Student: I want to learn what makes a nanobody better at gripping one surface of pantetheine-phosphate adenylyltransferase from Massilicoli timonensis, a patch built from a helix, neighbouring strands and a few loops. These are the chains, each numbered sequentially from its first residue.
Target: MIVYPGTFDPITKGHMELIARAAAQFQEVVVLVMENPAKTCLFSVEERIEMIDHAISGFPNVRVTSGSGLAVQAVQQLGATMMLRGLRSAADFALEETLARNNAHLAPQVETIWMLANAETAFISSSAVKEVLHCGGKIDGYVDAHVKAKLLEKNAHQRI
Starting nanobody: QVQLQESGGGLVQAGGSLRLSCAASGNLDRIYAMGWYRQAPGKEREFVASIPWFGRTIYADSVKGRFTISRDNAKNTVYLQMNSLKPEDTAVYYCAVSRTTSLVRASYVDYWGQGTQVTVSS

The two are predicted to dock like this:
């Protein structure tokens, strides 16, 4: 079992590319939606779980849950010893190295496993999706159709 | 900890119907799926149906079109309407819950009910 923690606000094609590859390599994958009260999210935890569950419907060894507090401790509470993180660039590595060293101190039994994003999806992030949508751009290349519908619905409710 | 209370099992003629219910109580924080497994004599427990808090209802192929899972969120109760019952449906039916969105594997189940017997006579 490997756990993939993140905010997923929302889940993107970049996330799904990593989830699909992890599902092929590991017996079980748990996508862990992190609750962070200090962070302003576009979607509720429940909405984020729904969109991820829809996106993973083709993967019988992939499931979704939520957790709060430190991600590495939530991973540990799930009974996992492996935590997946994605790397899109060298800039990501600098941050992820610091996080991995802190997580190793906090939970020595949990190993951080990095997966390099494919070049075709490396430009995709939840922040990029939201910025492109805010500026009136097309988001079809960033998210699946279900997530697109949820984004357009949320944007219409917040913009008149 | 979560407590599961099943009801509605019994003896029924082939072609008949039964409705199972399962009420959940206790610490229901992060319960994201409820559903049903069954175990026939001499067989392993098998998935029957699940309904997540969010997302899609899932059925085993052997029960599609005959069984319908539903829930009452106010009562934290899940129901299994079993129509067109066959002798092959004879089993102990177990309520199951997960703190994740999937119940498609028995290893994903966090809490089991005590089971209720369903017997379908020919």
């Amino acid at each position: 079992m490997i756990v993939y923690p993140g905010t997923f606000d929302p889940i993107t094609k970049g996330h799904m590319e990593l989830i699909a590859r992890a599902a092929a390599q590991f017996q079980e994958v748990v996508v862990l939606v992190m609750e962070n009260p200090a962070k302003t999210c576009l979607f509720s935890v429940e909405e984020r779980i729904e969109m991820i569950d829809h996106a993973i419907s083709g993967f019988p060894n992939v499931r979704v849950t939520s957790g709060s507090g430190l991600a590495v401790q939530a991973v540990q509470q799930l009974g996992a010893t492996m935590m997946l993180r994605g790397l899109r660039s060298a800039a990501d590595f600098a941050l992820e190295e610091t996080l991995a060293r802190n997580n190793a101190h906090l939970a020595p039994q949990v190993e951080t496993i990095w997966m390099l994003a494919n070049a075709e999806t490396a430009f995709i992030s939840s922040s990029a999706v939201k910025e492109v949508l805010h500026c009136g751009g097309k988001i079809d290349g960033y998210v699946d159709a279900h997530v697109k519908a949820k984004l357009l619905e949320k944007n219409a409710h917040q913009r008149i | 900890q979560v407590q599961l209370q099943e009801s509605g099992g019994g003896l029924v003629q082939a072609g008949g119907s039964l409705r199972l219910s399962c009420a959940a109580s206790g610490n229901l924080d992060r319960i994201y799926a409820m559903g049903w497994y069954r175990q026939a004599p001499g067989k392993e427990r098998e998935f029957v149906a699940s309904i997540p808090w969010f997302g899609r209802t899932i059925y085993a192929d052997s029960v599609k079109g005959r069984f319908t899972i539903s829930r009452d969120n106010a009562k934290n109760t899940v129901y299994l309407q079993m129509n067109s019952l066959k002798p092959e449906d004879t089993a102990v039916y177990y309520c199951a819950v997960s703190r994740t969105t999937s119940l498609v594997r028995a290893s994903y189940v966090d809490y089991w009910g005590q089971g209720t017997q369903v017997t379908v006579s020919s």
What does that patch offer a binder?

Tutor: Its helix brings V45, E46, I49, E50, D53 and H54, so it is largely acidic with a greasy spot at I49. The strands add E28 and R63 to G67, and the loops add E35, P60 and N61. In the starting model, binder R30 pairs with target E35 and binder F54 rests on E46 and E50. Binder T100, T101 and Y108 line up along the strands. All of this, structures and outcomes alike, is computed from predicted interfaces; nothing has been measured.

Student: First round: would swapping the parent sequence for the W53F, Y108W variant improve our predicted hit?

Tutor: No, a setback is predicted, so the parent sequence stays. Binder residue 53 has no steady target contact before or after. W108 still rests on target E28 and R63 and gains a hydrogen bond to E28, but Y108's bond to the backbone of P60 goes. R30 and T101 also lose bonds to the backbones of S66 and V64. Those lost bonds may outweigh the new one, though the pair can't be separated.

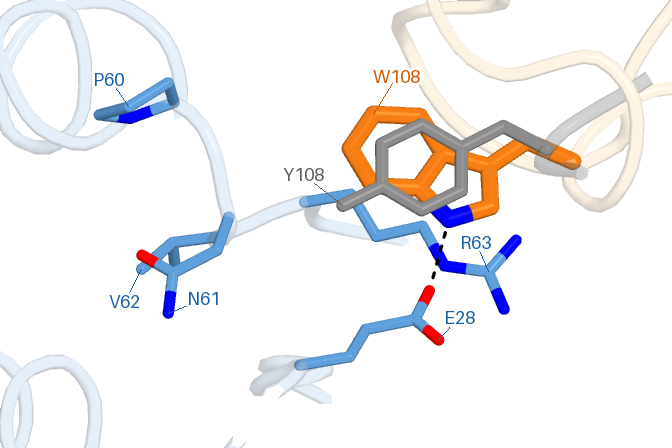
Binder Y108W near target E28, P60, N61, V62 and R63, with the old side chain gray, the new one orange and the target's residues blue. Only one of the repeated predictions is pictured each time, with dashes for its possible hydrogen bonds; the text goes by what most predictions agree on, which may be fewer bonds.

Student: If we make F54V and T100E together, do we lose affinity?

Tutor: Yes, predicted affinity falls a long way, and the parent sequence is kept. F54 had covered target E46 and E50, while T100 sat against R63 and T65. A glutamate near R63 sounds attractive on charge alone, but the variant has no dependable modelled position, so contacts can't explain the drop.

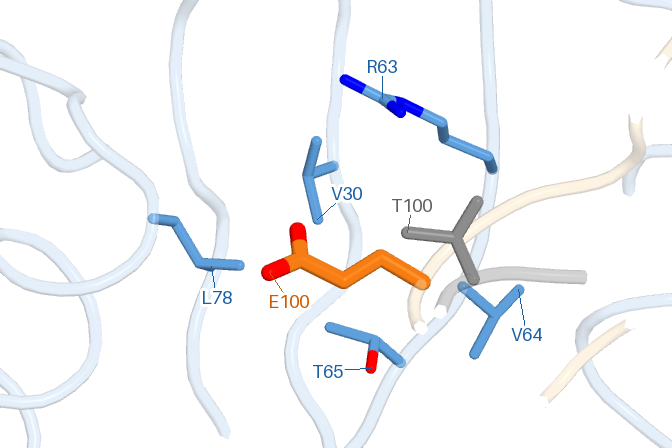
Binder T100E, laid onto the earlier design's pose, near target V30, R63, V64, T65 and L78.

Student: Tell me whether R99H with T101Y leaves the binder holding the target better or worse than the parent sequence.

Tutor: Much worse, by prediction; the parent sequence stands. R99 reaches target T65 through its own backbone. T101 touches D53 and V64, bonds to D53, and is tied to V64's backbone by both its side chain and its own backbone. The new pair can't be placed reliably. One plausible reason is that tyrosine is too bulky where a small threonine fits.

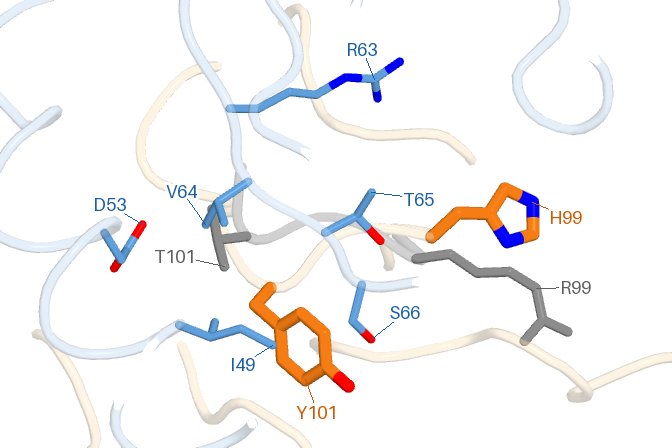
Binder T101Y and R99H near target I49, D53, R63, V64, T65 and S66.

Student: Is the Y32Q, R105K variant predicted to bind the target less well than the parent sequence?

Tutor: No, just about as well, so the parent sequence doesn't change. Y32 had rested on target I49, T65 and S66 and bonded to S66; Q32 only grazes all three. R105 gives up its bond to Q27's backbone and its contact with N61, and K105 merely brushes E28 and N61. R30's bonds to S66 and F54's contact with E50 vanish too. In return, R56's backbone bonds to D53, R99 to the backbone of Q77, and T100 to R63. Perhaps the gains and losses cancel.

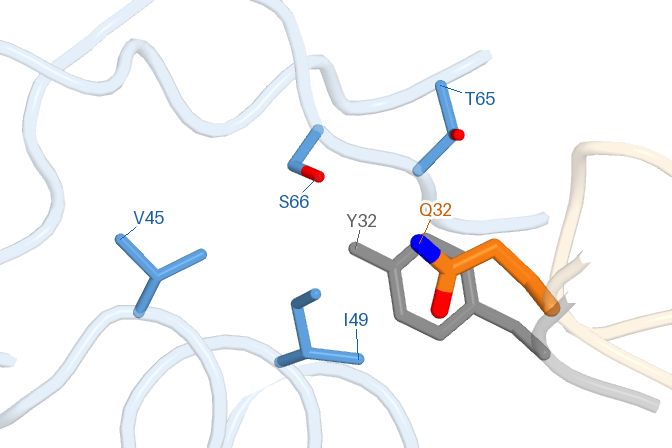
Binder Y32Q near target V45, I49, T65 and S66.

Student: How would you describe the impact of T101Y plus R105W on binding?

Tutor: Strongly negative, most likely, and the substitutions are dropped. T101's contacts with target D53 and V64 are at stake again, as is R105's hold on Q27 and N61. The model finds no trustworthy placement. Tyrosine's size at 101 is again a reasonable suspect, but tryptophan at 105 is a second large change.

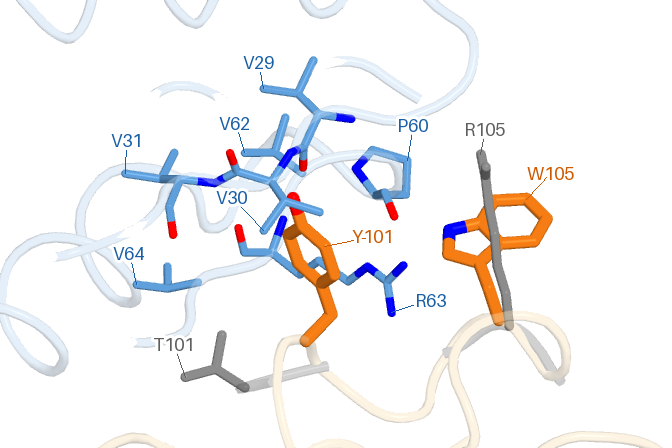
Binder T101Y and R105W, laid onto the earlier design's pose, near target V29, V30, V31, P60, V62, R63 and V64.

Student: Would swapping the parent sequence for the T100E, Y108R variant improve the predicted hit?

Tutor: No, a large setback is predicted, and the parent sequence remains. T100 touches target R63 and T65; Y108 covers E28 and R63 and bonds to P60's backbone. The variant's pose is too uncertain to read. Arginine at 108 could pair with E28, yet it would also bring like charge towards R63, which may hurt.

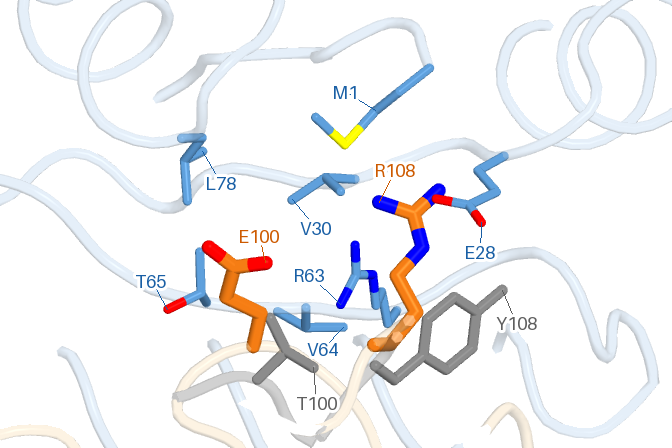
Binder Y108R and T100E, laid onto the earlier design's pose, near target M1, E28, V30, R63, V64, T65 and L78.

Student: If we make R30G and Y108W, do we lose affinity?

Tutor: Yes, predicted affinity falls sharply; the parent sequence holds. R30 had a salt bridge with target E35 and hydrogen bonds to S66 and S68, and G30 touches nothing steadily. W108 bonds to E28 and rests on E28, N61 and R63, without the old bond to P60. R56's backbone gains a bond to D53, while T101 loses one to V64's backbone. Removing a positive charge that faced an acidic residue probably costs something, though R30G isn't tested alone.

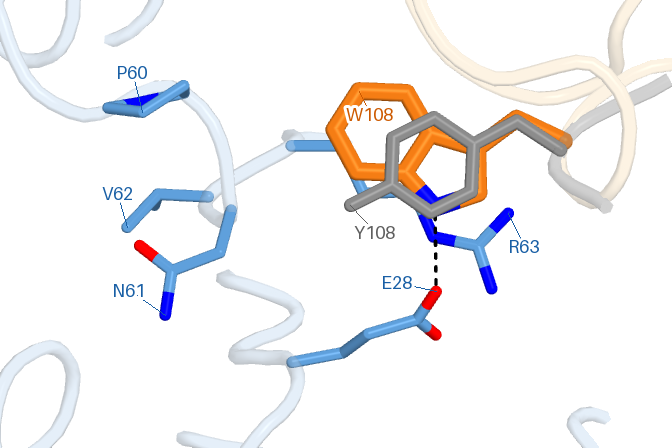
Binder Y108W near target E28, P60, N61, V62 and R63.

Student: Tell me whether T100K with Y108H leaves the binder better or worse off against the target.

Tutor: Far worse, the predictions say, so nothing is carried forward. The same two positions face target R63, and again no convincing pose emerges. Lysine at 100 would put positive charge beside the positive R63, a likely source of repulsion.

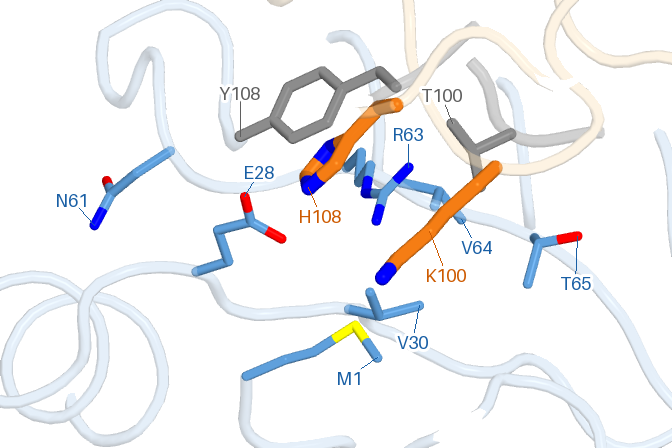
Binder Y108H and T100K, laid onto the earlier design's pose, near target M1, E28, V30, N61, R63, V64 and T65.

Student: Is the F54Y, R105K variant predicted to bind less well than the parent sequence?

Tutor: No, it is predicted to bind better, and it becomes the new parent sequence. F54 had rested on target E46 and E50; Y54 rests on E50 and D53 and bonds to D53. K105 only skims E28, giving up R105's contacts with Q27 and N61. W53 now settles on E46 and E50, and S102 on R63, while Y32 loses its contact with S66. Tyrosine's hydroxyl probably suits this acidic helix better than plain phenylalanine, but the two substitutions came together.

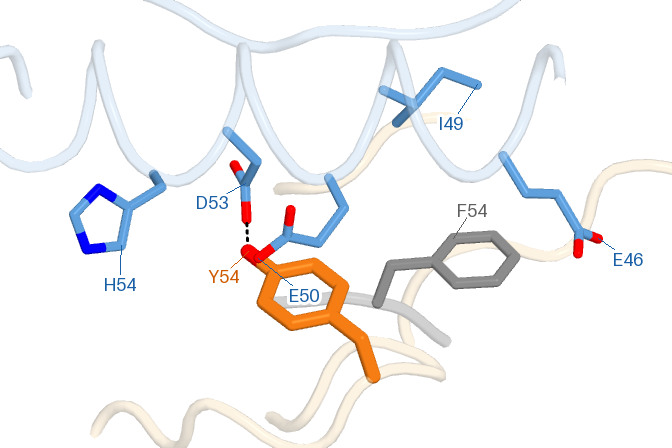
Binder F54Y near target E46, I49, E50, D53 and H54.

Student: On this new parent sequence, how would you describe the impact of W53F plus Y108W?

Tutor: Strongly negative, most likely, so both are left out. W53 now covers target E46, I49 and E50, and F53 keeps none of that. W108 gains a bond to E28 and contact with N61 beside E28 and R63. Y32 picks up S66, and R56 picks up S57. Y54, however, swaps its bond and contact with D53 for contact with E46, and T101 loses its bond to V64's backbone. Losing tryptophan's broad aromatic surface may be the main cost.

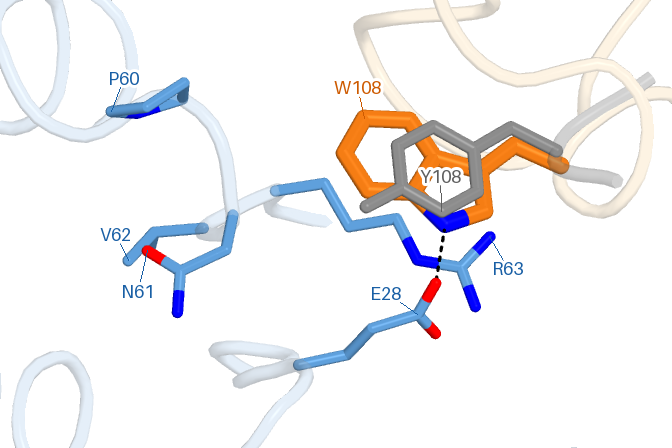
Binder Y108W near target E28, P60, N61, V62 and R63.

Student: Would swapping the parent sequence for the P52L, Y108W variant improve the predicted hit?

Tutor: Yes, an improvement is predicted, and this variant becomes the parent sequence. Residue 52 only grazes target D53, as proline or as leucine. W108 adds a bond to E28 and contact with N61 while keeping E28 and R63. T101 loses its bond to D53, and S102 its contact with R63. Tryptophan's larger ring system, with a polar group for E28, plausibly helps, but P52L's share is unknown.

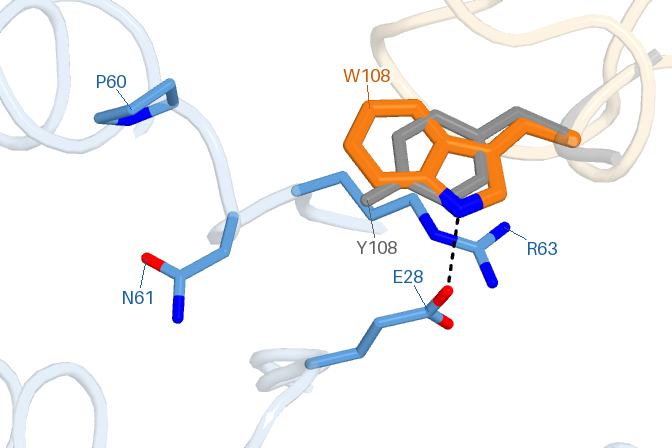
Binder Y108W near target E28, P60, N61 and R63.

Student: If we make T101F and W108D, do we lose affinity?

Tutor: Yes, a great deal, by prediction; the parent sequence is unchanged. T101 still touches target D53 and V64 and bonds to V64's backbone, and W108 has the contacts just described. The variant can't be positioned with confidence. Aspartate would place negative charge near E28, a likely clash of like charges.

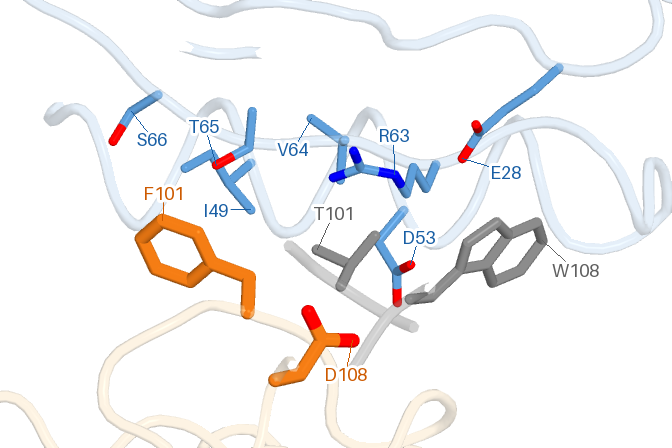
Binder T101F and W108D near target E28, I49, D53, R63, V64, T65 and S66.

Student: Tell me whether Y54Q with R99T leaves predicted binding better or worse.

Tutor: Worse, so the parent sequence stays. Q54 only brushes target E50 and D53, losing Y54's bond to D53. T99 keeps the backbone bond to T65 that R99 made. Suspicion therefore falls on losing the aromatic ring at 54, without proof.

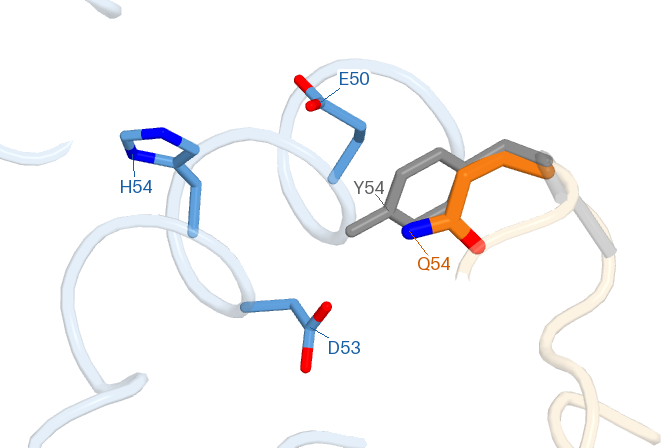
Binder Y54Q near target E50, D53 and H54.

Student: Is the Y32S, T100Y variant predicted to bind less well than the parent sequence?

Tutor: Yes, much less well, and it isn't adopted. Y32 touches target I49 and T65 and bonds to S66; S32 has no steady contact. Y100 keeps R63 and T65 and adds V30 and L78. T101 gains a bond to D53, but R30 loses S66. Serine is probably too small to reach what tyrosine covered.

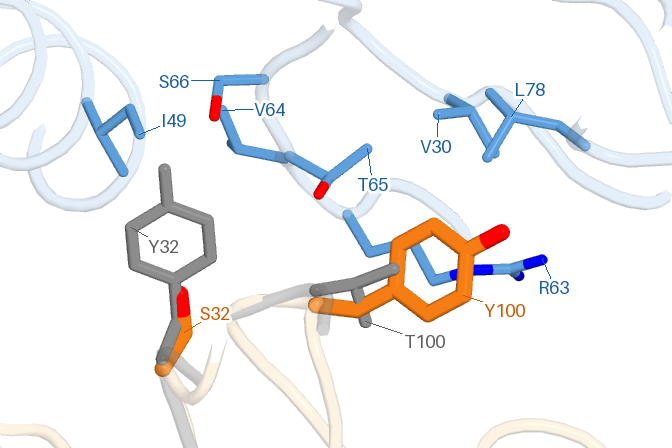
Binder T100Y and Y32S near target V30, I49, R63, V64, T65, S66 and L78.

Student: How would you describe the impact of T101M plus S107K?

Tutor: Strongly negative, most likely; neither is kept. T101's ties to target D53 and V64 are disturbed once more, while S107 had only skimmed E28. With no reliable pose, the contacts stay silent, though methionine, too, is larger than threonine.

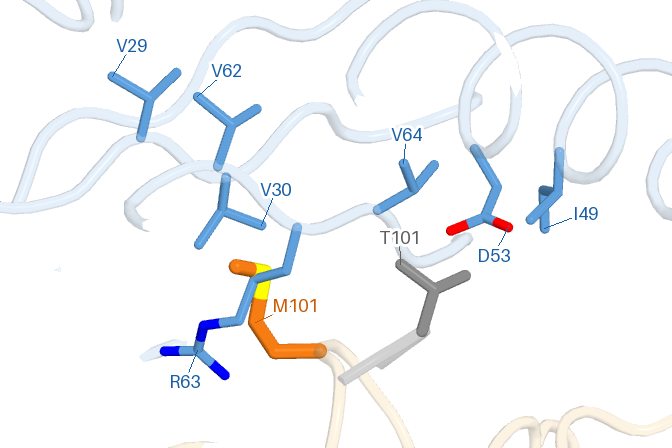
Binder T101M, laid onto the earlier design's pose, near target V29, V30, I49, D53, V62, R63 and V64.

Student: Would the L52I, T100Y variant improve on the parent sequence?

Tutor: No, a setback is predicted, and the parent sequence stays. I52 grazes target D53 just as L52 did. Y100 adds V30 to R63 and T65, Y32 gains S66, and T101 gains a bond to D53 but loses one to V64's backbone. That lost bond may matter, yet the contacts don't clearly account for the result.

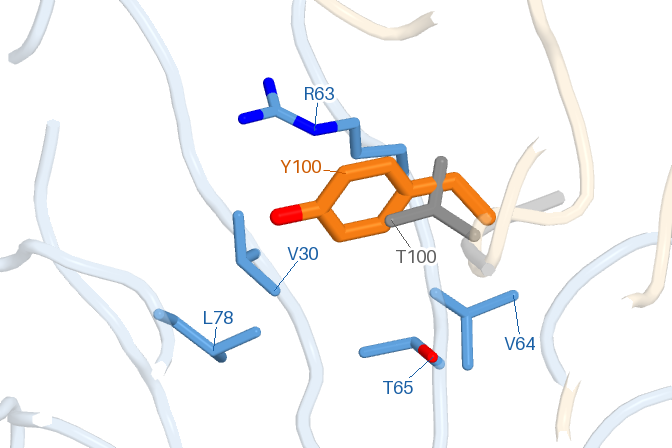
Binder T100Y near target V30, R63, V64, T65 and L78.

Student: If we make R56Y and T101W, do we lose affinity?

Tutor: Yes, heavily, by prediction, so both are set aside. R56 forms a salt bridge with target D53, and T101 holds V64 alongside it. The model settles on no clear placement. Tyrosine can't replace arginine's positive charge, and tryptophan is very large for position 101; either could be to blame.

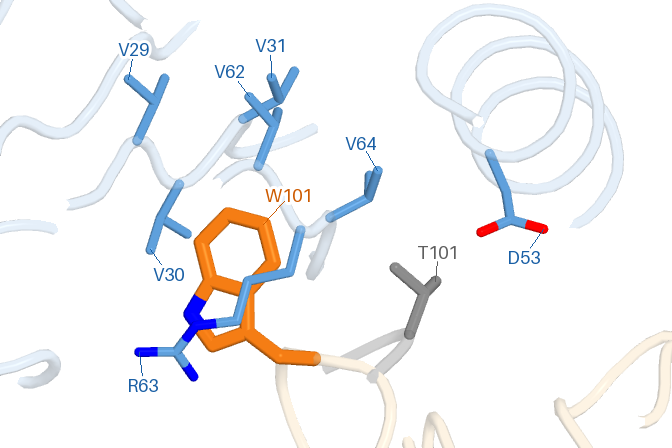
Binder T101W, laid onto the earlier design's pose, near target V29, V30, V31, D53, V62, R63 and V64.

Student: Tell me whether Y32F with Y54D leaves predicted binding better or worse.

Tutor: Far worse, and the parent sequence stands. F32 keeps target I49 but loses T65 and the bond to S66. D54 sits close to E50, negative beside negative, where Y54 had rested on E50 and bonded to D53. W53 also loses E46, though T101 gains a bond to D53. Charge repulsion at 54 is a likely contributor.

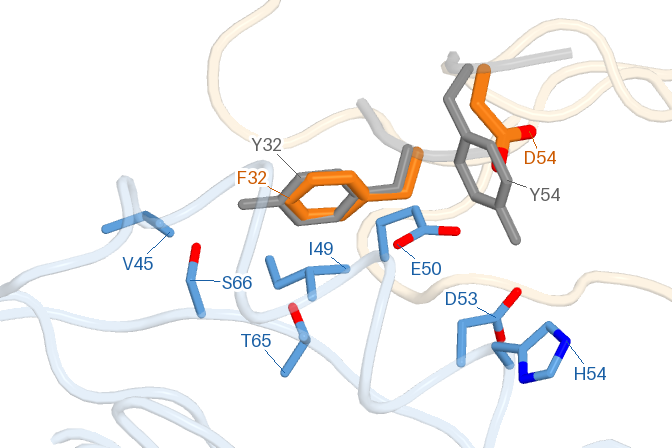
Binder Y32F and Y54D near target V45, I49, E50, D53, H54, T65 and S66.

Student: So which sequence comes out best overall?

Tutor: The one carrying P52L, F54Y, R105K and Y108W, predicted to be far better than the start.
Best design: QVQLQESGGGLVQAGGSLRLSCAASGNLDRIYAMGWYRQAPGKEREFVASILWYGRTIYADSVKGRFTISRDNAKNTVYLQMNSLKPEDTAVYYCAVSRTTSLVKASWVDYWGQGTQVTVSS

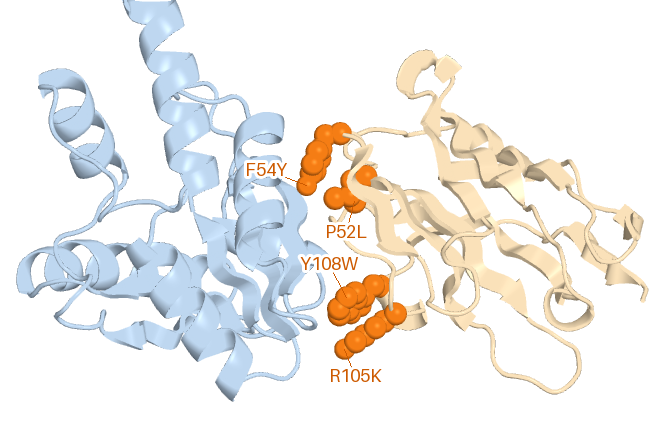
The whole final complex, with the target pale blue, the binder pale orange and the side chains that differ from the start shown as orange spheres.

Student: What does this target want from a binder, then?

Tutor: Against the acidic helix, the predictions favor aromatic side chains that can also hydrogen bond: W53 over E46, I49 and E50, and Y54 by E50 and D53. R56 adds positive charge for D53. Avoid negative charge at 54, and be wary of trimming W53. Along the strands, keep T101 small: every larger replacement tried there did far worse, always with a partner substitution. Leave T100 alone as well, since glutamate, lysine and tyrosine all appeared in losing pairs. At 108, tryptophan suits E28, N61 and R63, but it succeeded only in the right company. Y32 is best kept for I49, T65 and S66, although glutamine was tolerated in one pair. R30 looks worth keeping, and R99 matters mainly through its backbone bond to T65. Positions 52 and 105 touch the target lightly, so their part in the gains remains open.